Changes to a minibinder against a nucleotidyltransferase domain-containing protein

The starting design is a 65-residue minibinder that lays two helices against a mostly helical face of its target, a nucleotidyltransferase domain-containing protein from the TACK group.

Starting design: MSKEELEEEATKKIDEAVENALEKLEEIARSGKGNPKERREIIREFPKKVAEILQKEEEELEAEQ

Target: MKISYHRVSVEDVSRKLREILSGIAGVKIAVLFGSVLRRNIVRDLDVGIVMEPEPDLKELIKVSNAIEDELGIPVDLVPLRRTPPKLRLKALSSGRRLVVRDQMLYAFLLSEALSETVDVDLKLKYMHAKF

The two are predicted to dock like this:
């Protein structure tokens, strides 16, 4: 089994990703997140995305392959509307913004993720405290 | 300031806004005396603050050209 590692500049990959993703009309929000924000050597790029209409798996694979073809680096394309709220909150708040075609949508999704994260955390603490 | 520095500053402000709002919402939830009005106010105001940060970032980035 062979694992490929890629040396990257976050500035360089961000610029290229912005160009590619901005060319896709259905992409409303895209953020770069994950290990590339902390490291210069990565196995892949984590890209959080919001598309309208919401993509199925086939569309996600198609977009991911198109990005990889341009960059030579595998992309893990994460549909943010369908991710756990903690991950969605972190990707939106701390990620590098690549595409934000609708600022109020971005703010609203961040607010929903924040509210949902609190609700999940409260339920977990209640279950734990019973013992 | 470079464009990268302006973008990082906006991200820092968004992170701070999220952290502040989380602390307030968690305190309301934990107290058991949660005031529904106070929770609604935080939720109503938070996206306005985020949109403000993004709008200011956009204006600053355009000024740097």
């Amino acid at each position: 089994m062979k694992i490929s590692y890629h040396r990257v500049s976050v500035e360089d990959v961000s610029r290229k990703l912005r160009e590619i993703l901005s060319g896709i009309a259905g992409v409303k929000i895209a953020v770069l997140f994950g290990s590339v924000l902390r490291r210069n050597i990565v196995r892949d790029l984590d890209v959080g995305i919001v598309m309208e209409p919401e993509p199925d798996l086939k569309e996600l694979i198609k977009v991911s392959n198109a990005i990889e073809d341009e960059l030579g680096i595998p992309v893990d394309l994460v549909p943010l509307r369908r991710t756990p709220p903690k991950l969605r909150l972190k990707a939106l708040s701390s990620g590098r913004r690549l595409v934000v075609r609708d600022q109020m949508l971005y703010a609203f999704l961040l607010s929903e993720a924040l509210s949902e994260t609190v609700d999940v955390d409260l339920k977990l603490k209640y279950m734990h405290a019973k013992f | 300031m470079s464009k990268e520095e302006l973008e990082e500053e906006a991200t820092k402000k968004i992170d701070e806004a999220v952290e502040n709002a989380l602390e307030k919402l968690e305190e309301i939830a934990r107290s058991g005396k949660g005031n529904p009005k106070e929770r609604r106010e935080i939720i109503r105001e938070f996206p306005k603050k985020v949109a403000e940060i993004l709008q200011k970032e956009e204006e600053e980035l355009e000024a740097e050209q």

All structures and effects on binding described here are computed, not measured.

Binder helix 1 runs from a salt bridge between its E7 and target R18, through hydrophobic I14, V18, L22 and L25, to A29 against target L122. Helix 2 sets F46, P47, V50 and L54 along the target helix bearing Y106, A107, L110 and L114. Each mutant is made from and compared with the template, the best design so far. Residues belong to the binder unless marked as the target's.

1. What do E7→R and I14→W, both in helix 1, do together? Prediction: The mutant ranks far lower. E7 pairs with target R18 and I14 rests on target S93 and Y106, but the mutant cannot be placed reliably, so its contacts are unknown. Charge repulsion and an oversized ring are both plausible causes.

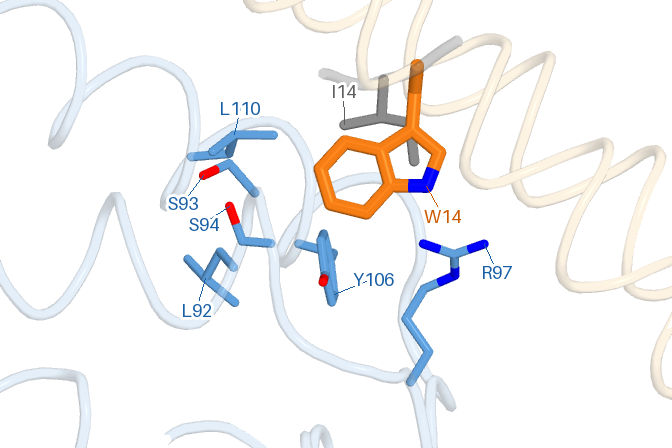
I14→W near target S93, Y106 and L110, with the old side chain gray, the new one orange and target residues blue. Each close-up shows one of several predicted models, with close polar atoms joined by dashes; the text follows the consensus of the predictions, so the two can differ.

2. How does E8→R in helix 1 fare with V50→F in helix 2? Prediction: It ranks worse. R8 puts a positive charge near target R96. Unlike valine, F50 reaches target S111 and leaves target Y106, while I14 and V18 also lose contacts. Either repulsion or crowding could be responsible.

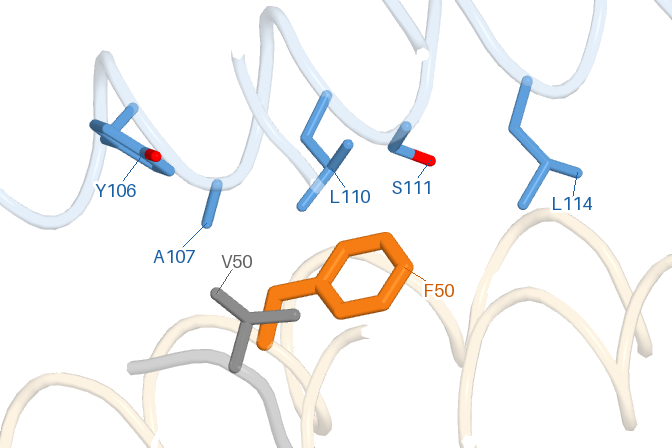
V50→F among target Y106, A107, L110 and S111.

3. What if helix 2 takes V50→A and L54→F? Prediction: The effect is strongly negative. Alanine still meets target A107 but no longer reaches target Y106 or L110. F54 keeps the leucine's partners, target R97, Q103 and Y106, although a rigid ring may fit them less well.

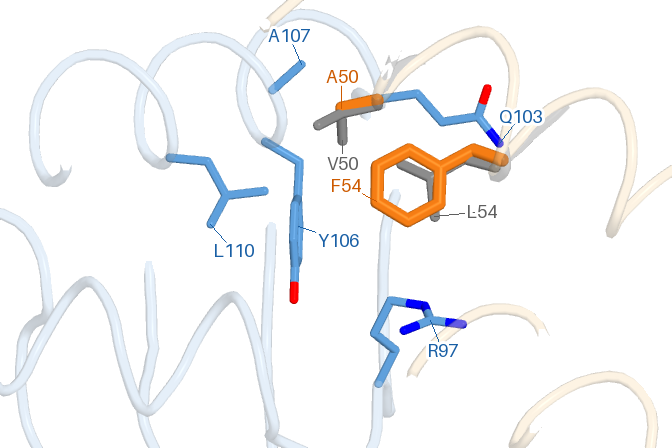
V50→A and L54→F beside target R97, Q103, Y106 and A107.

4. What comes of A21→V with V50→W, one in each helix? Prediction: This pair ranks much worse. In the template, A21 touches target L114 and V50 sits against target Y106, A107 and L110. No dependable arrangement emerges for the mutant; the added bulk may keep the helices from seating.

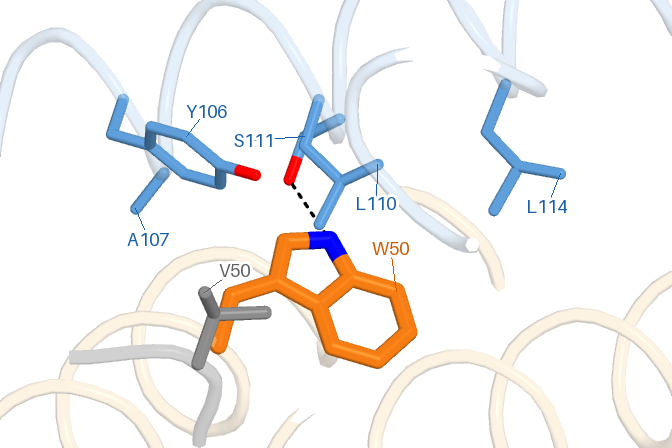
V50→W with target Y106, A107, L110 and L114.

5. And E8→A combined with V50→A? Prediction: The ranking hardly moves. E8 only grazes target R96, so little is lost there, and A50 again retains just target A107. A small residue at 50 thus seems tolerable, which casts suspicion on L54→F in mutant 3 without isolating it.

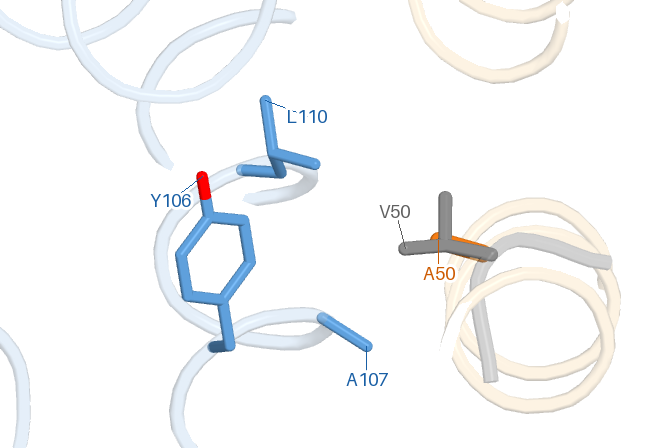
V50→A facing target Y106, A107 and L110.

6. What happens with E7→Q and I14→T in helix 1? Prediction: The mutant ranks far lower. The salt bridge to target R18 becomes a hydrogen bond, and T14 only brushes target S93 and Y106, where isoleucine is packed. Either loss could matter.

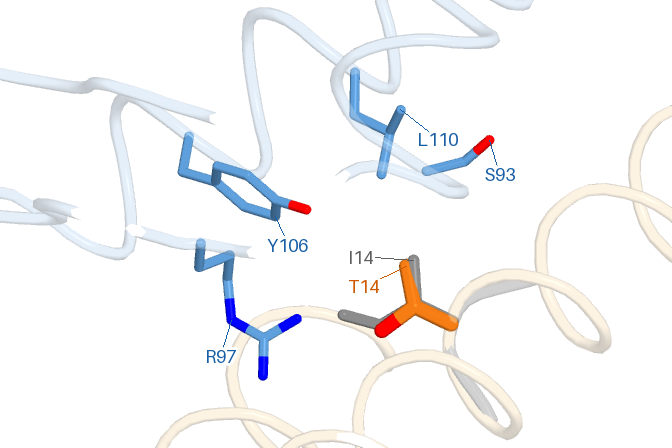
I14→T near target S93, Y106 and L110.

7. What does I14→T do alone? Prediction: Its effect is large and negative. Threonine keeps contact with target S93 but loses target Y106, and V18 shifts from target L110 toward target S93. This change is enough for a large drop, probably because a shorter, polar side chain covers the patch poorly.

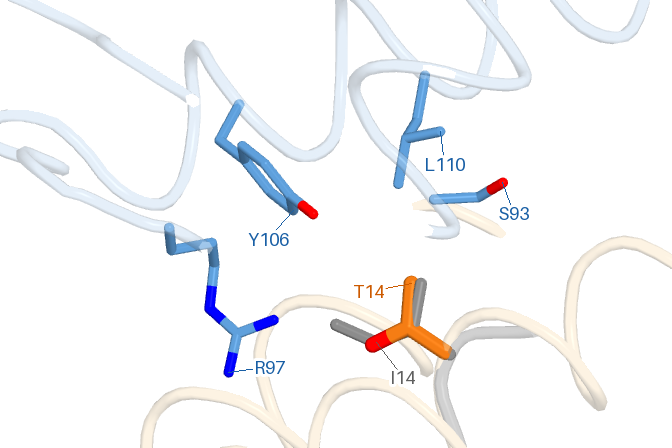
I14→T with target S93, R97, Y106 and L110.

8. How does F46→L in helix 2 compare? Prediction: It ranks lower. The phenylalanine spans target L110, S111 and L114, whereas leucine misses the first of these, and I14, D15 and A21 each give up a contact. The broad ring appears to help seat both helices.

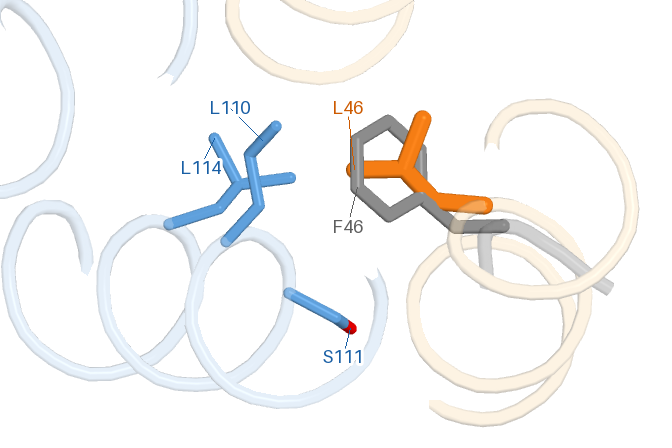
F46→L against target L110, S111 and L114.

9. What follows from Q55→K, late in helix 2? Prediction: The rank is about the same. Glutamine and lysine alike only skim target Q103, so this edge position seems able to take a charge.

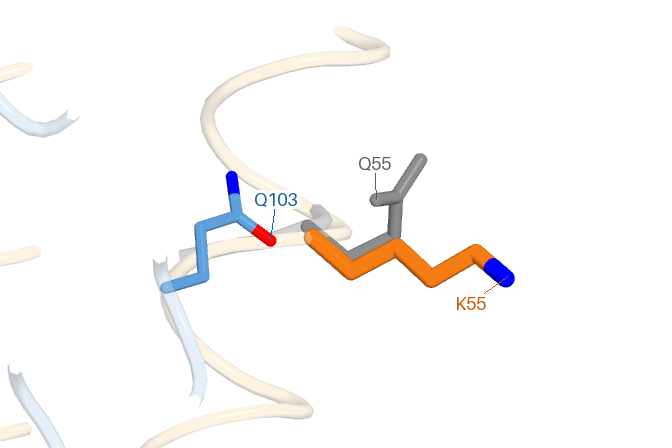
Q55→K beside target Q103.

10. What about K12→R in helix 1? Prediction: The effect is neutral. Neither side chain makes lasting contact with the target, and the positive charge is conserved.

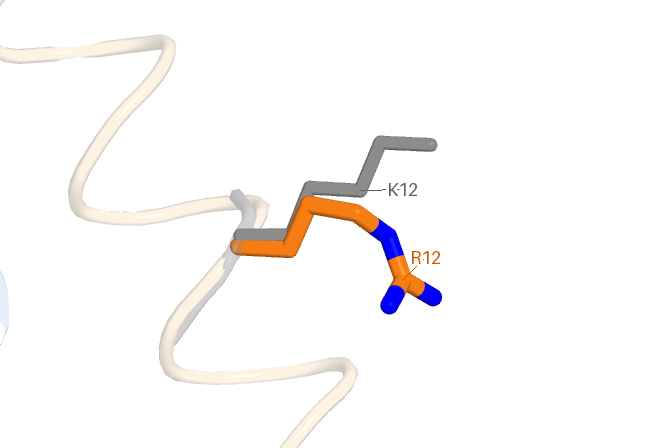
K12→R, with no target residue near enough to draw.

11. Where does A21→F in helix 1 leave the design? Prediction: It ranks worse. Both residues touch target L114, but in the mutant T11 loses its packing against target S94, and I14 comes away from target S93 and Y106. The large ring may lever helix 1 out of position.

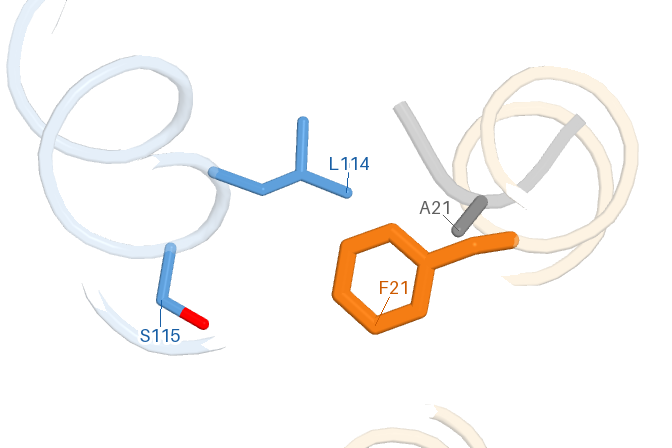
A21→F next to target L114 and S115.

12. What is the effect of L22→R, one residue along? Prediction: Positive, and this mutant becomes the template. Arginine lies against target L114 as leucine does, presumably using its hydrocarbon stem while the charged tip stays in water. No new salt bridge appears, and I14, D15 and A21 each lose a contact, so the contacts do not explain the gain.

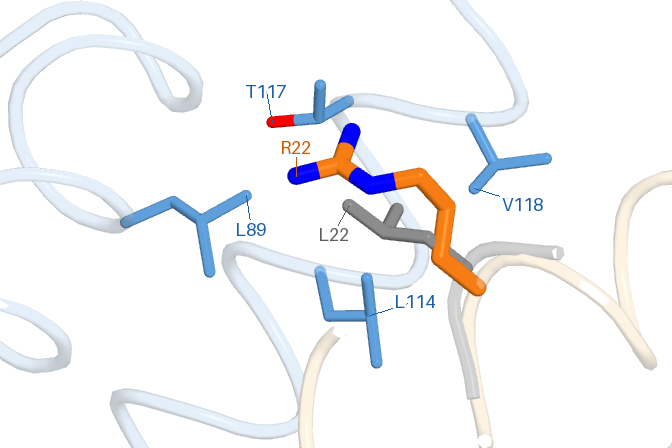
L22→R near target L89, L114, T117 and V118.

13. How does E4→K, near the binder's N-terminus, fare? Prediction: It ranks about level with the template. E4 sits against the like-charged target E11, and lysine turns that contact into a salt bridge. A pair at the rim may be too well screened by water to count for much.

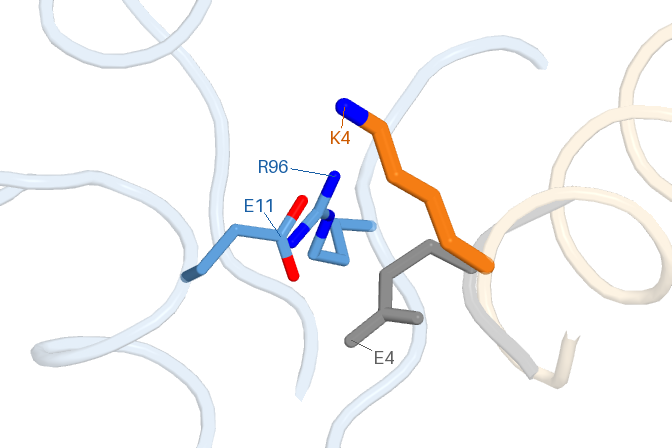
E4→K with target E11 and R96.

14. What does Q55→P do in helix 2? Prediction: The mutant ranks lower. A glancing contact with target Q103 becomes a backbone hydrogen bond, but E7 switches from target R18 to target R97 and L25 leaves target L114. Proline lacks the backbone NH that a helix uses, so it may distort the binder and shift how it sits.

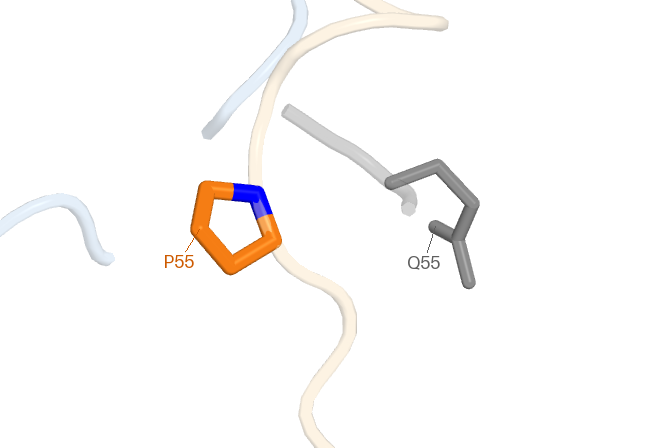
Q55→P, with the old binder overlaid on the new pose and no target residue near enough to draw.

15. And E58→H, farther along helix 2? Prediction: The ranking is essentially unchanged. Histidine gives up the glutamate's hydrogen bond to target Q103, but Q55 forms one instead, which may compensate.

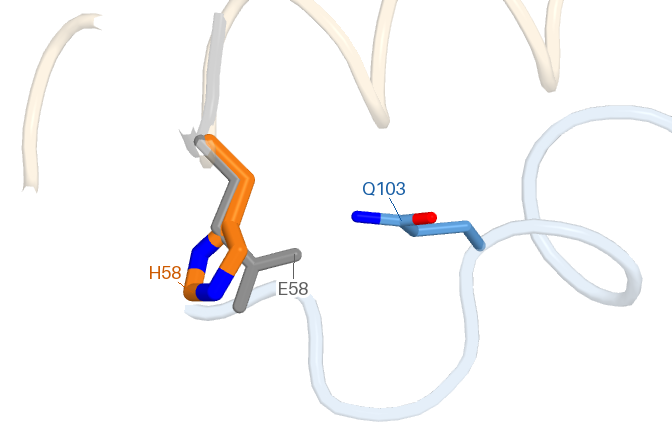
E58→H beside target Q103.

16. What if helix 2 carries P47→F and E57→Y? Prediction: It ranks far worse. Proline touches target A107 and S111, while F47 covers target M104, A107 and F108. Y57 forfeits the salt bridge to target R97, and E58 loses its hydrogen bond to target Q103. These polar losses may outweigh any new packing.

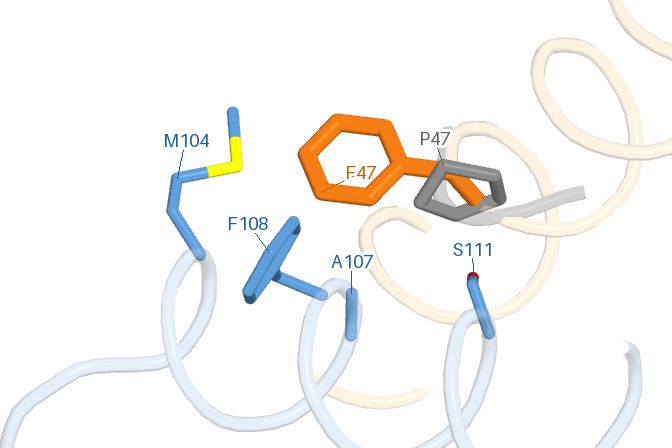
P47→F among target M104, A107, F108 and S111.

17. How do I14→Y and V18→M, a turn apart in helix 1, perform? Prediction: Their effect is strongly negative. The template sets I14 on target S93 and V18 on target L89 and L110, while the mutant's placement is too uncertain to read. As in mutant 1, an aromatic residue at 14 may be too large, though neither mutant tests it alone.

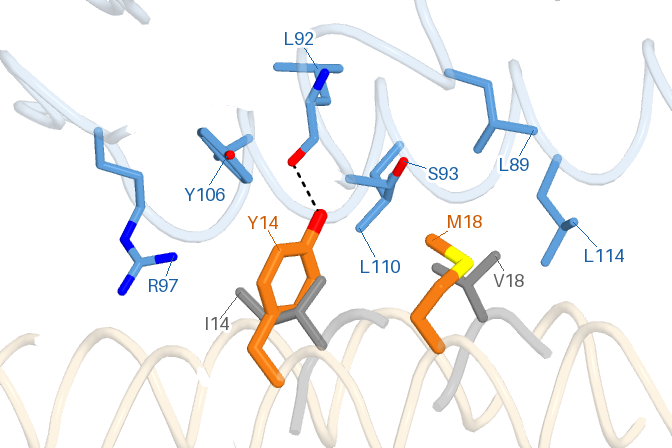
I14→Y and V18→M near target L89, S93, Y106 and L110.

18. What results from V18→Q with Q55→N? Prediction: The pair ranks lower. Q18 keeps target L89 but trades target L110 for target S93, which I14 no longer contacts. Position 55 stays at the fringe of target Q103, so a polar group at a hydrophobic site is the likelier cause.

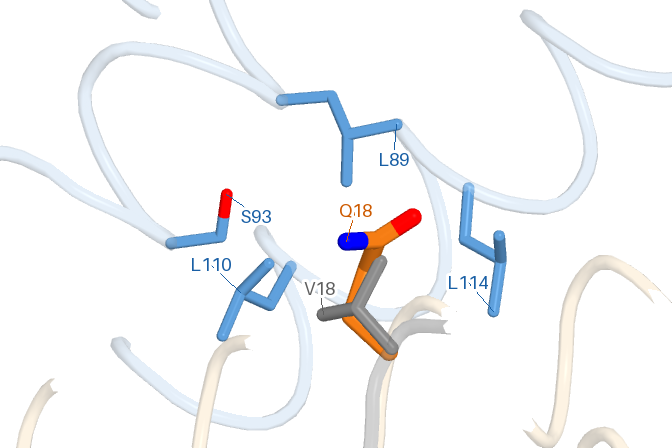
V18→Q with target L89, S93 and L110.

19. What about E7→Y in helix 1 with P47→F in helix 2? Prediction: The mutant ranks higher, and both changes are kept. Y7 replaces the salt bridge to target R18 with a hydrogen bond, keeps a backbone hydrogen bond to target R97, and lies against target R18, R96 and R97; aromatic rings often pair well with arginine. F47 again reaches target M104 and F108, this time with E57 intact. E4 and E8 gain salt bridges to target R18 and R96, respectively. Neither change can be credited alone.

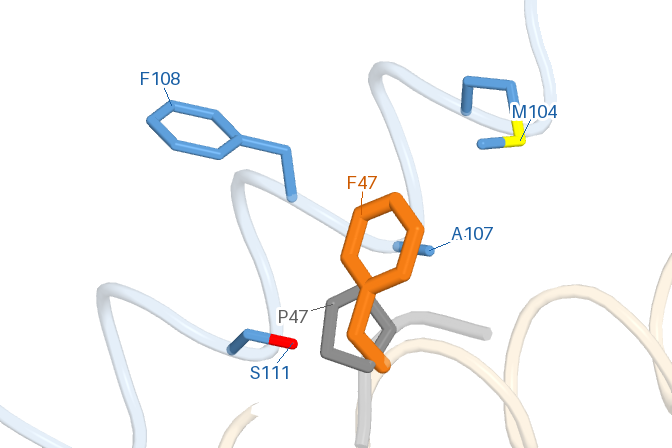
P47→F against target M104, A107 and F108.

The best design overall is mutant 19, which carries E7→Y, L22→R and P47→F and ranks far higher than the start in predicted binding.

Final design: MSKEELYEEATKKIDEAVENAREKLEEIARSGKGNPKERREIIREFFKKVAEILQKEEEELEAEQ

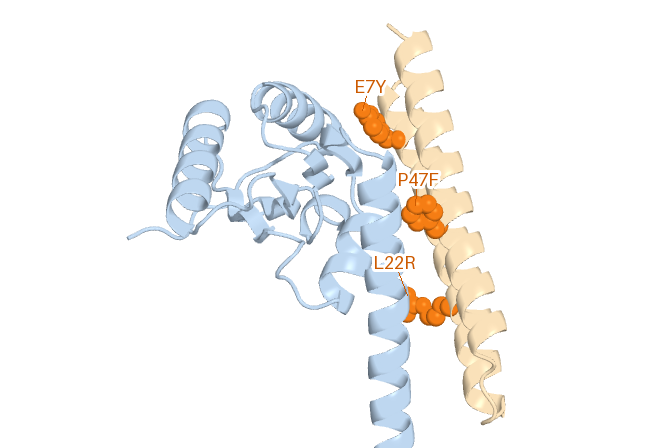
The whole final complex, with the target pale blue, the binder pale orange and the side chains that differ from the start as orange spheres.

What does this target want from a binder? The predictions favor a closely fitted hydrophobic core over target L89, S93 and the helix from Y106 to L114. Single changes support isoleucine over threonine at 14, phenylalanine over leucine at 46, and alanine over phenylalanine at 21. Paired changes suggest, less firmly, valine at 18, leucine at 54, and valine or alanine at 50.

Around that core, they favor arginine at 22, and tyrosine at 7 among the target's arginines together with phenylalanine at 47 beside target M104 and F108. Glutamate at 57, opposite target R97, appears worth keeping. Positions 4, 12, 55 and 58 tolerate the polar replacements tried singly. The changes to avoid are proline at 55, an aromatic ring at 21, a small polar residue at 14 and, judging from pairs, glutamine at 18 or aromatic rings at 14, 50 and 54.